# Side-chain requirements for a nanobody against an Erysipelotrichaceae phosphoesterase

The site on this Erysipelotrichaceae phosphoesterase poses a problem of mixed chemistry. Hydrophobic side chains lie among glutamines, acidic residues and exposed loop backbone, so a binder must cover nonpolar surface while compensating the polar groups it takes away from water.

Target sequence: MKIVVISDNHGRVEPLQEILQYHQDADVFIHCGDSELPVEYLSGYVAVRGNNDFYAELPDYRVLDLGEHRILVAHGHRLMFLDNRELLVNKAKSLDCDIVCFGHTHVFESRCIDNIYLVNPGSISRNRDGSAPCYAIITIEGDSIDIERKEYVLGCKF

Starting nanobody (VHH) sequence: QVQLVETGGGLVQPGGSLRLSCTASGFFFEYAVMNWVRQAPGKGLEWLSLINIIDDSTSYADSVKGRFTISRDNAKNTLYLQMNSLQPDDTAVYFCARGVPLGGDPQSQFYFHWGQGTQVTVSS

Co-folded model of the target and the binder:
Amino acid sequence: MKIVVISDNHGRVEPLQEILQYHQDADVFIHCGDSELPVEYLSGYVAVRGNNDFYAELPDYRVLDLGEHRILVAHGHRLMFLDNRELLVNKAKSLDCDIVCFGHTHVFESRCIDNIYLVNPGSISRNRDGSAPCYAIITIEGDSIDIERKEYVLGCKF
Amino acid sequence: QVQLVETGGGLVQPGGSLRLSCTASGFFFEYAVMNWVRQAPGKGLEWLSLINIIDDSTSYADSVKGRFTISRDNAKNTLYLQMNSLQPDDTAVYFCARGVPLGGDPQSQFYFHWGQGTQVTVSS
């Protein structure tokens, strides 16, 4: 199973379209918030509200049931305190999720805390740590979960 | 192995109704944007309708708006098209497809998977 996770495009449409067309073998496309676009531009994405999504009809979080795995999708702007991830982990536990996809920080993050995988794809537009724009691929094969950072090059052919 | 299998086509008189079904397997149907597309004899593909993930919001081409209704049953992995007030120019092969609109334009679709199609013939 292949899951593509993007976040924080901040009004740019092209990355959303290019990701859908490039990853035709993906089972699920996740957007962790701050799209700053009308919801019709998010078609094909499991999407949530970020702190800059004022008028879009998006929920604050979603839970994806994939059978053997459950994914919490949340922007995270109200569930993080500095480098502390306890609120994210506790929300995931309360919802029986073993994977959390979040955004907000514009910094790629892949960690495992209390057997919960925390995945921040970074920003597909501009990262705050000076790294190239990026996103994440989650590959699930049986009990194996692999999380890979992918660099996004603006307007480039994949 | 992705499969989309359309059923429910056939011969119907003008003004009649049909309900098409599309059974899906080999992908997560619940998280897929689903479409109906048709091809009339000797013509290109015409997008008809889509249904989004999660909220099941819908869009329709002007040619079928008010006459056709798209719906889905995620528990059965099945997409539906209720077609009312059928006319001879609705005669076509009808396909279900997984695909997404580009740039928020339902008329500009990118398709991942296609069914084999089902024939609908509207004739006296």

All structures and binding changes described here are computed predictions, not measurements. Numbering is sequential along each chain and follows no antibody scheme. Each design is made from, and compared with, the best one so far, called the incumbent.

## 1. F28D + I53V

Binder Phe28 in CDR1 rests against target Met1, Asp27 and Leu66, and binder Ile53 in CDR2 against target Tyr45 and Val46. After F28D + I53V, the interface is predicted to be far less stable, and the starting design stays.

The variant cannot be placed reliably on the target, so its contacts are unknown. Repulsion between the new carboxylate and target Asp27 is plausible, but the shorter side chain at position 53 may also contribute.

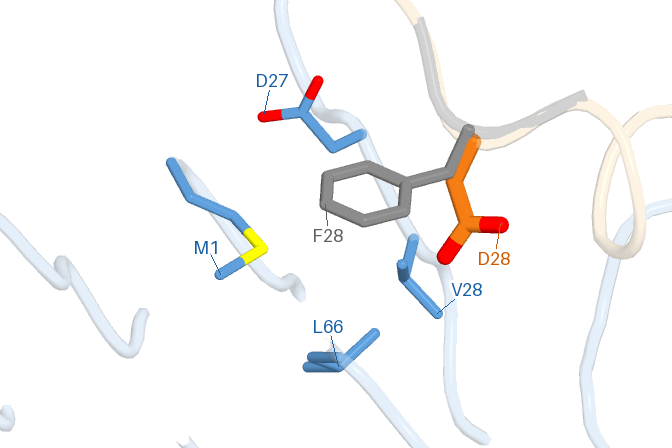
F28D is overlaid on the earlier pose, with the old side chain gray, the new one orange, and target Met1, Asp27, Val28 and Leu66 blue. The close-ups each come from a single predicted structure, whose polar contacts are dashed; the text goes by what most predictions agree on, which may be fewer bonds.

## 2. G103F + F112T

In the binder's CDR3, Gly103 grazes target Val13, Gln17 and Tyr41, while binder Phe112 lies against target Gln24 and Phe29. The G103F + F112T variant's predicted affinity decreases, and neither substitution is kept.

The new Phe103 contacts target Gln17 and forms a backbone hydrogen bond with it, and binder Ile53 gains target Gly44. Thr112, however, only brushes target Gln24. Lost aromatic packing may outweigh the gains, although the two substitutions are not separated.

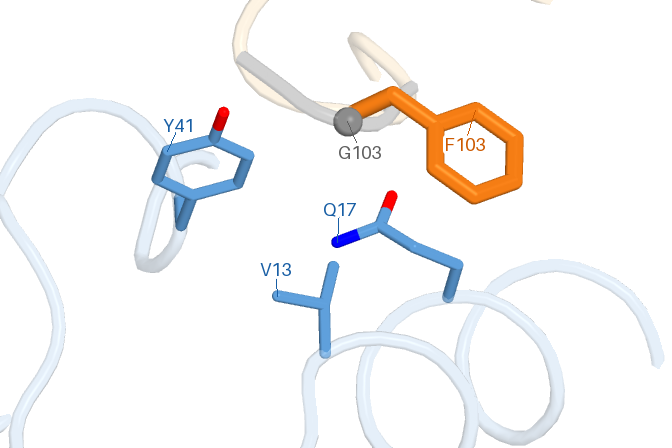
G103F is shown with target Val13, Gln17 and Tyr41.

## 3. Y31F + N52E

Binder Tyr31 in CDR1 sits on target Val28, Val46, Leu64 and Leu66 and hydrogen-bonds to the Asp65 backbone. Binder Asn52 in CDR2 hydrogen-bonds to target Ser43. With Y31F + N52E, modelled association is favored over the incumbent, and both substitutions are carried forward.

Phe31 covers the same hydrophobic patch without the hydrogen bond, and Glu52 both bonds to and packs against target Ser43. Binder Ile53 gains target Gly44, while binder Leu102 loses target Gln21. The benefit could come from no longer desolvating a hydroxyl, from a closer fit at the serine, or from both.

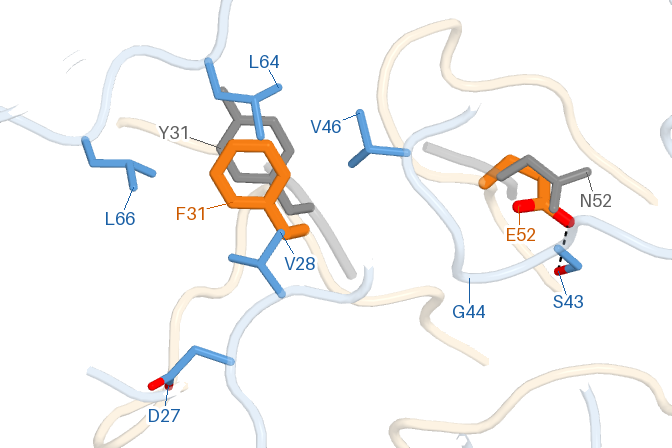
Y31F + N52E is shown with target Val28, Ser43, Val46, Leu64 and Leu66.

## 4. E52P

Binder Glu52 holds target Ser43 through packing and a hydrogen bond. The computed interface after E52P is less stable, so glutamate stays.

Pro52 makes no lasting contact with the target. Its side chain cannot hydrogen-bond to serine, which probably explains the loss, and its ring may also constrain CDR2.

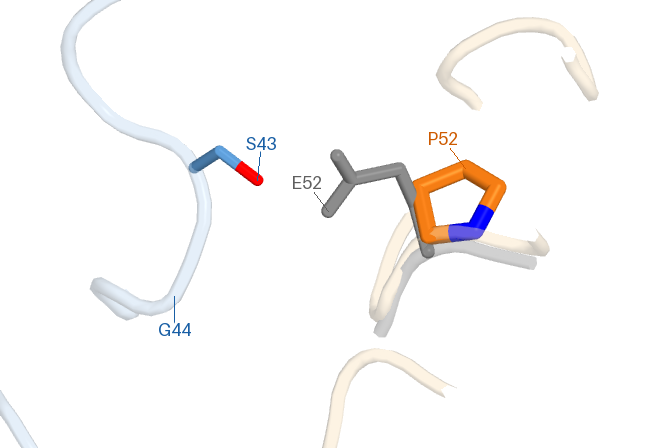
E52P is shown with target Ser43 and Gly44.

## 5. F110K

Binder Phe110 in CDR3 lies across target Gln21 and Gln24. The F110K variant's expected affinity falls, and the incumbent stands.

Lys110 retains only Gln21 of that pair. Binder Leu102 regains target Gln21, but binder Phe112 loses target Phe29. A flexible, charged chain seems a poor replacement for a flat ring that spans both glutamines and may support the neighboring phenylalanine.

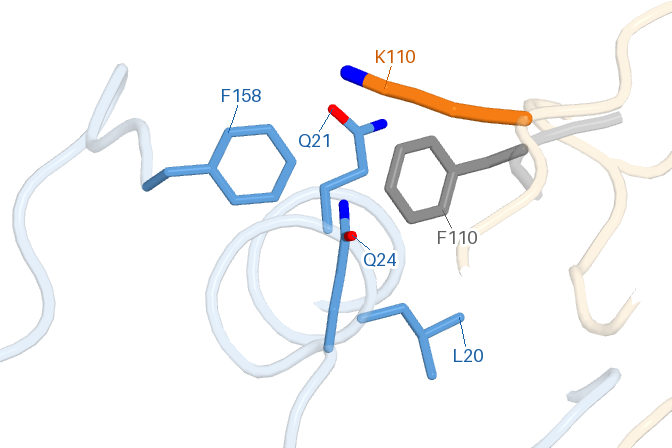
F110K is shown with target Leu20, Gln21 and Gln24.

## 6. F28H + G104D

Binder Phe28 contacts target Met1 and Asp27 in the incumbent, and binder Gly104 in CDR3 skims target Glu40 and Tyr41. For the binder carrying F28H + G104D, predicted association is disfavored, and the pair is dropped.

His28 keeps both partners and Asp104 packs against target Tyr41, so the contacts do not explain the decline. A carboxylate near target Glu40, or the loss of glycine's flexibility, could be responsible.

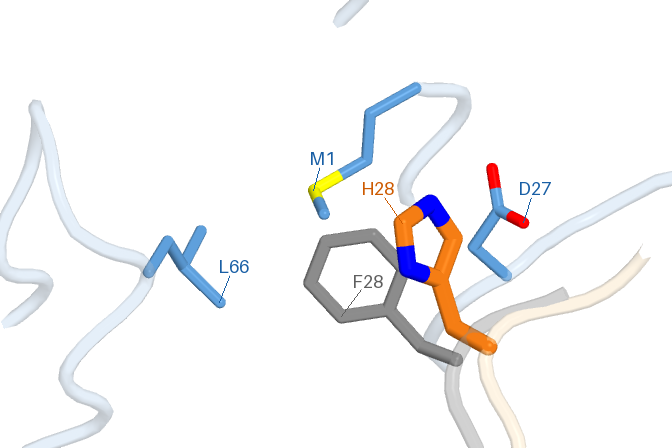
F28H is shown with target Met1, Asp27 and Leu66.

## 7. R98N + H113N

In CDR3, binder Arg98 hydrogen-bonds to the backbone of target Ala26, and binder His113 lightly touches target Gln24. After R98N + H113N, the modelled interface is less stable, and the incumbent is retained.

Neither asparagine engages the target steadily. Binder Phe31 also loses target Val46, and binder Phe112 loses target Phe29. Asparagine probably lacks the reach to replace arginine's bond, although either substitution could cause the wider loosening.

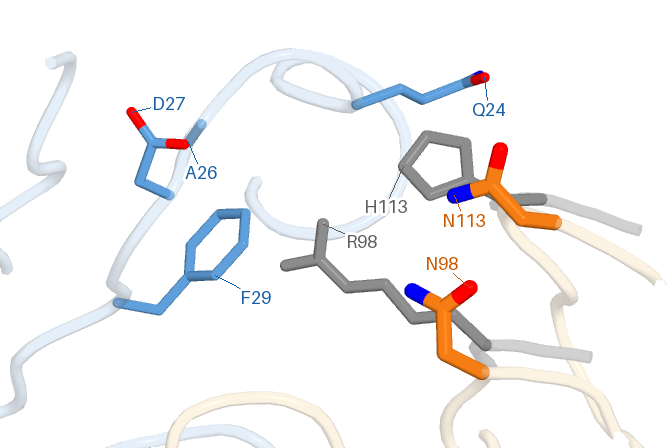
R98N + H113N is shown with target Gln24, Ala26, Asp27 and Phe29.

## 8. G104Y + F110Y

Binder Gly104 has only marginal contact with target Glu40 and Tyr41, while binder Phe110 covers target Gln21 and Gln24. The G104Y + F110Y variant's computed affinity decreases, and it is set aside.

Tyr104 now packs against both of its target neighbors, and Tyr110 keeps the ring's contacts while adding a hydrogen bond to target Gln24. These gains leave the result unexplained. Replacing glycine may strain the loop, or burying hydroxyls may cost more than it returns.

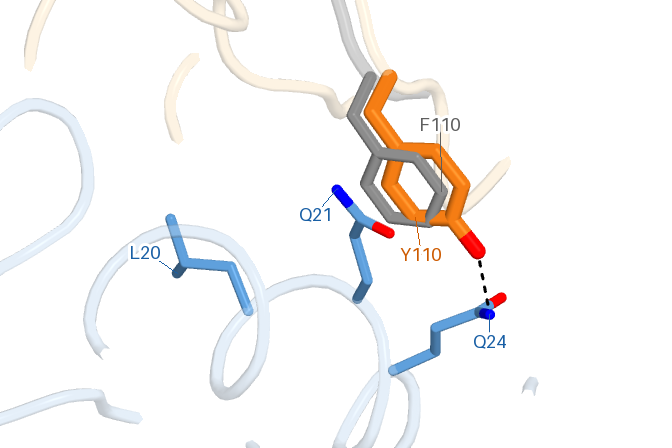
F110Y is shown with target Leu20, Gln21 and Gln24.

## 9. F28T

The ring of binder Phe28 leans on target Met1 and Asp27. With F28T, predicted association is on par with the incumbent, which remains in place.

Thr28 gives up target Met1 but packs against Asp27 and forms both side-chain and backbone hydrogen bonds with it. Polar bonding apparently offsets the lost packing, so this position does not seem to require an aromatic ring.

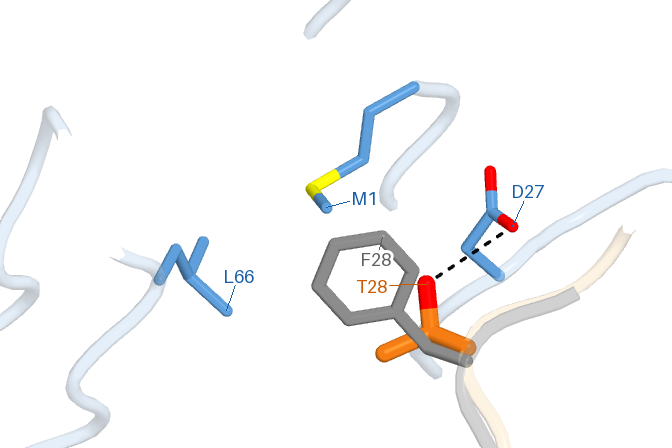
F28T is shown with target Met1, Asp27 and Leu66.

## 10. I53N + I54F

In the incumbent's CDR2, Ile53 contacts target Gly44 and the adjacent Ile54 contacts target Val46. The interface after I53N + I54F is expected to be less stable, and both isoleucines stay.

Asn53 remains against target Gly44 and hydrogen-bonds to the backbone there and at Tyr45, whereas Phe54 merely grazes target Arg62. Binder Val33 gains packing with target Ser43 as binder Glu52 loses it, and the bond from binder Arg98 to target Ala26 disappears. The new bonds may not repay this disturbance, and neither substitution can be blamed alone.

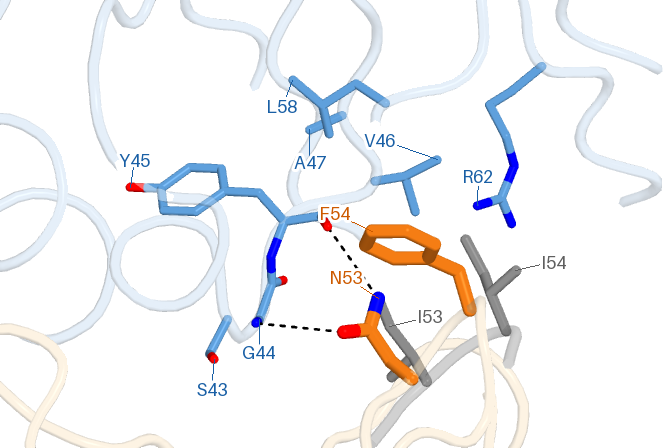
I53N + I54F is shown with target Ser43, Gly44, Tyr45, Val46 and Arg62.

## 11. F112L

Binder Phe112 nestles among target Leu20, Gln24 and Phe29. The F112L variant's predicted affinity drops sharply, and phenylalanine is retained.

Leu112 reaches only target Gln24. Because this substitution is made alone, it suggests that hydrophobicity is insufficient here. The ring's length and flat face are probably needed to meet the two nonpolar partners.

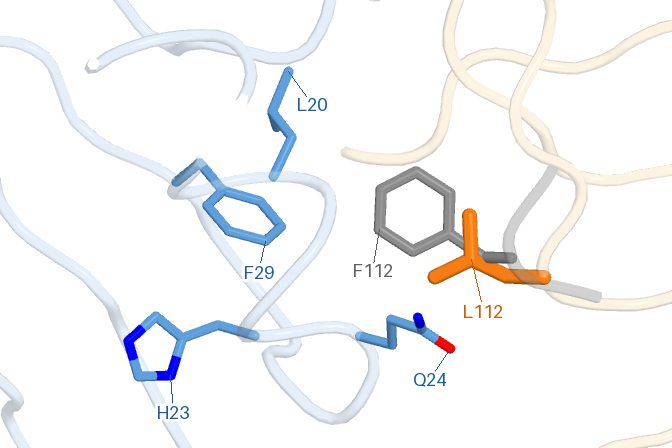
F112L is shown with target Leu20, Gln24 and Phe29.

## 12. P101N

Binder Pro101 in CDR3 rests on target Ser43. For the binder carrying P101N, computed association is favored, and this design becomes the incumbent.

Asn101 forms a backbone hydrogen bond to target Ser43, and binder Leu102 gains one to target Gln17. Replacing proline frees a backbone NH and relaxes the local geometry, so the gain may owe more to the main chain than to asparagine's side chain.

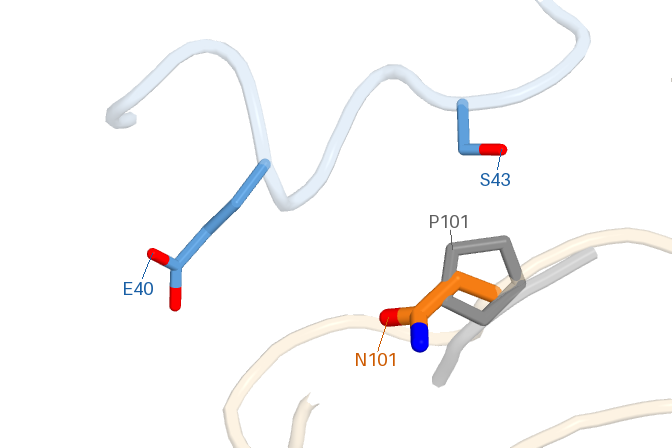
P101N is shown with target Glu40 and Ser43.

## 13. F31Y + F112L

Binder Phe31 covers target Val28, Val46, Leu64 and Leu66, and binder Phe112 meets target Leu20, Gln24 and Phe29. After F31Y + F112L, the modelled interface is much less stable, and neither substitution is adopted.

Tyr31 keeps its packing and restores the bond to the target Asp65 backbone, but Leu112 again holds only target Gln24. Binder Arg98 gains a bond to the target Asp27 backbone, binder Ile54 loses target Val46 and Arg62, and binder Leu102 loses its bond to target Gln17. Given design 11, F112L could account for the decline, leaving the effect of F31Y unresolved.

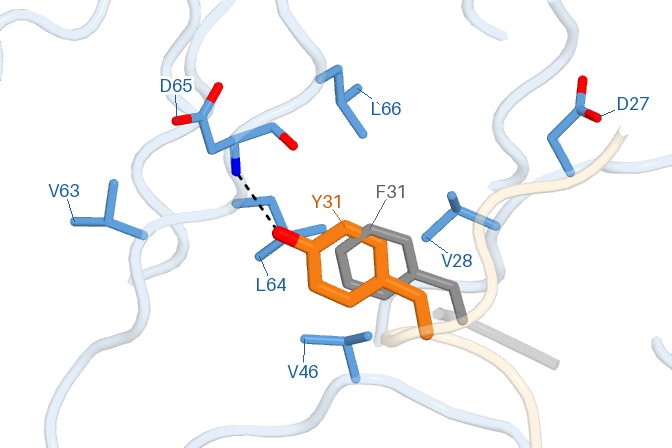
F31Y is shown with target Val28, Val46, Leu64, Asp65 and Leu66.

## 14. V100W

Binder Val100 in CDR3 makes only glancing contact with target Leu20, Ser43 and Gly44. The V100W variant's expected affinity decreases greatly, so valine stays.

Trp100 packs against target Leu20, which binder Phe112 no longer does. Binder Asn101 and Leu102 lose their backbone hydrogen bonds to the target, although binder Ile53 gains target Tyr45. The bulky indole likely wedges CDR3 out of position.

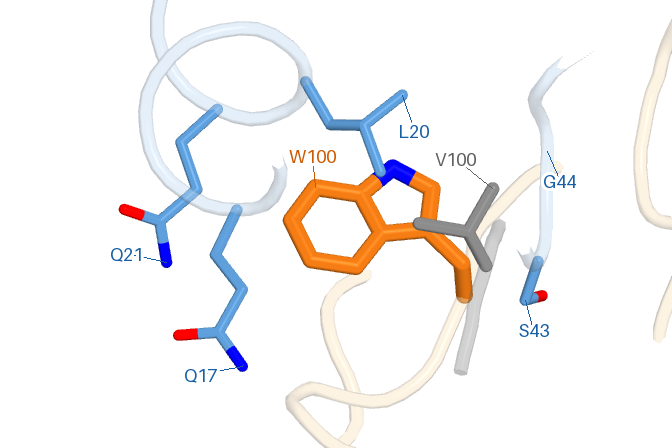
V100W is shown with target Gln17, Leu20, Ser43 and Gly44.

## 15. E52H

Binder Glu52 lies against target Ser43 and hydrogen-bonds to it. With E52H, predicted association is disfavored relative to the incumbent, and glutamate is kept.

His52 scarcely reaches the serine. Binder Ile53 loses target Gly44, while binder Leu102 gains target Gln21. Histidine can form hydrogen bonds, but its ring apparently cannot adopt the geometry available here to glutamate or asparagine.

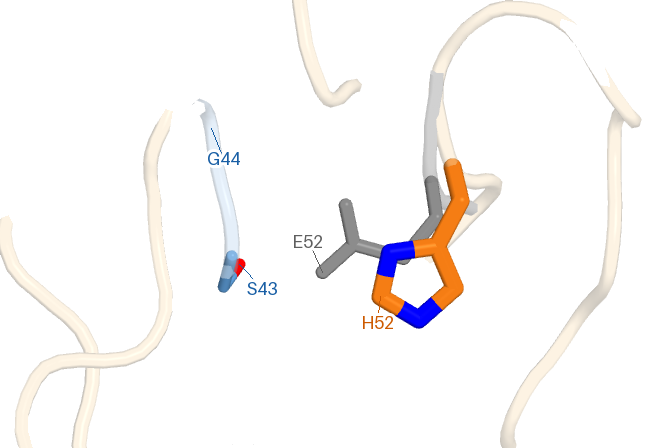
E52H is shown with target Ser43 and Gly44.

## What this target wants from a binder

The best design is design 12, which carries Y31F + N52E + P101N. It is predicted to bind far better than the starting nanobody, and its interface is modelled with confidence.

Final sequence: QVQLVETGGGLVQPGGSLRLSCTASGFFFEFAVMNWVRQAPGKGLEWLSLIEIIDDSTSYADSVKGRFTISRDNAKNTLYLQMNSLQPDDTAVYFCARGVNLGGDPQSQFYFHWGQGTQVTVSS

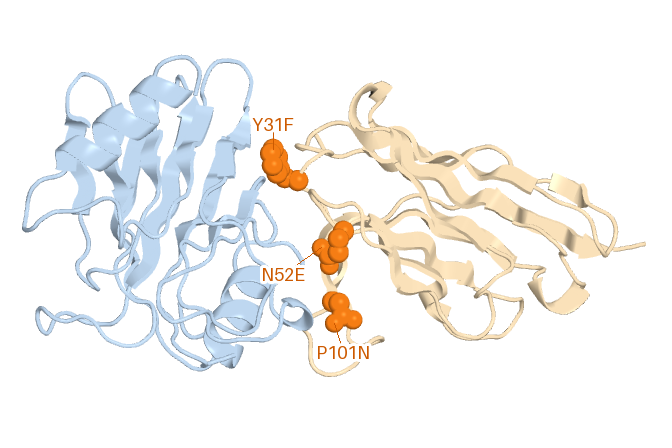
The final complex is shown with the target pale blue, the binder pale orange, and the Y31F + N52E + P101N side chains as orange spheres.

The predictions favor phenylalanines on the target's nonpolar and glutamine surfaces. The evidence is strongest for binder Phe112 against target Leu20, Gln24 and Phe29, followed by binder Phe110 across target Gln21 and Gln24. Binder Phe31 suits the patch of target Val28, Val46, Leu64 and Leu66, with binder Ile53 and Ile54 packing alongside, although its advantage over tyrosine is never isolated.

Among polar contacts, they favor engaging target Ser43 through glutamate at binder position 52 and a proline-free backbone at 101. Binder Leu102 bonds to target Gln17, and binder Arg98 appears useful for reaching the target Ala26 backbone. Binder position 28 accepts either phenylalanine or threonine.

The predictions argue against great bulk at binder position 100, smaller side chains at 112, lysine at 110, and proline or histidine at 52. Aspartate at 28 and replacements for Gly104 are also suspect, though seen only in paired substitutions. Added contacts do not by themselves improve predicted binding, particularly when they displace existing ones.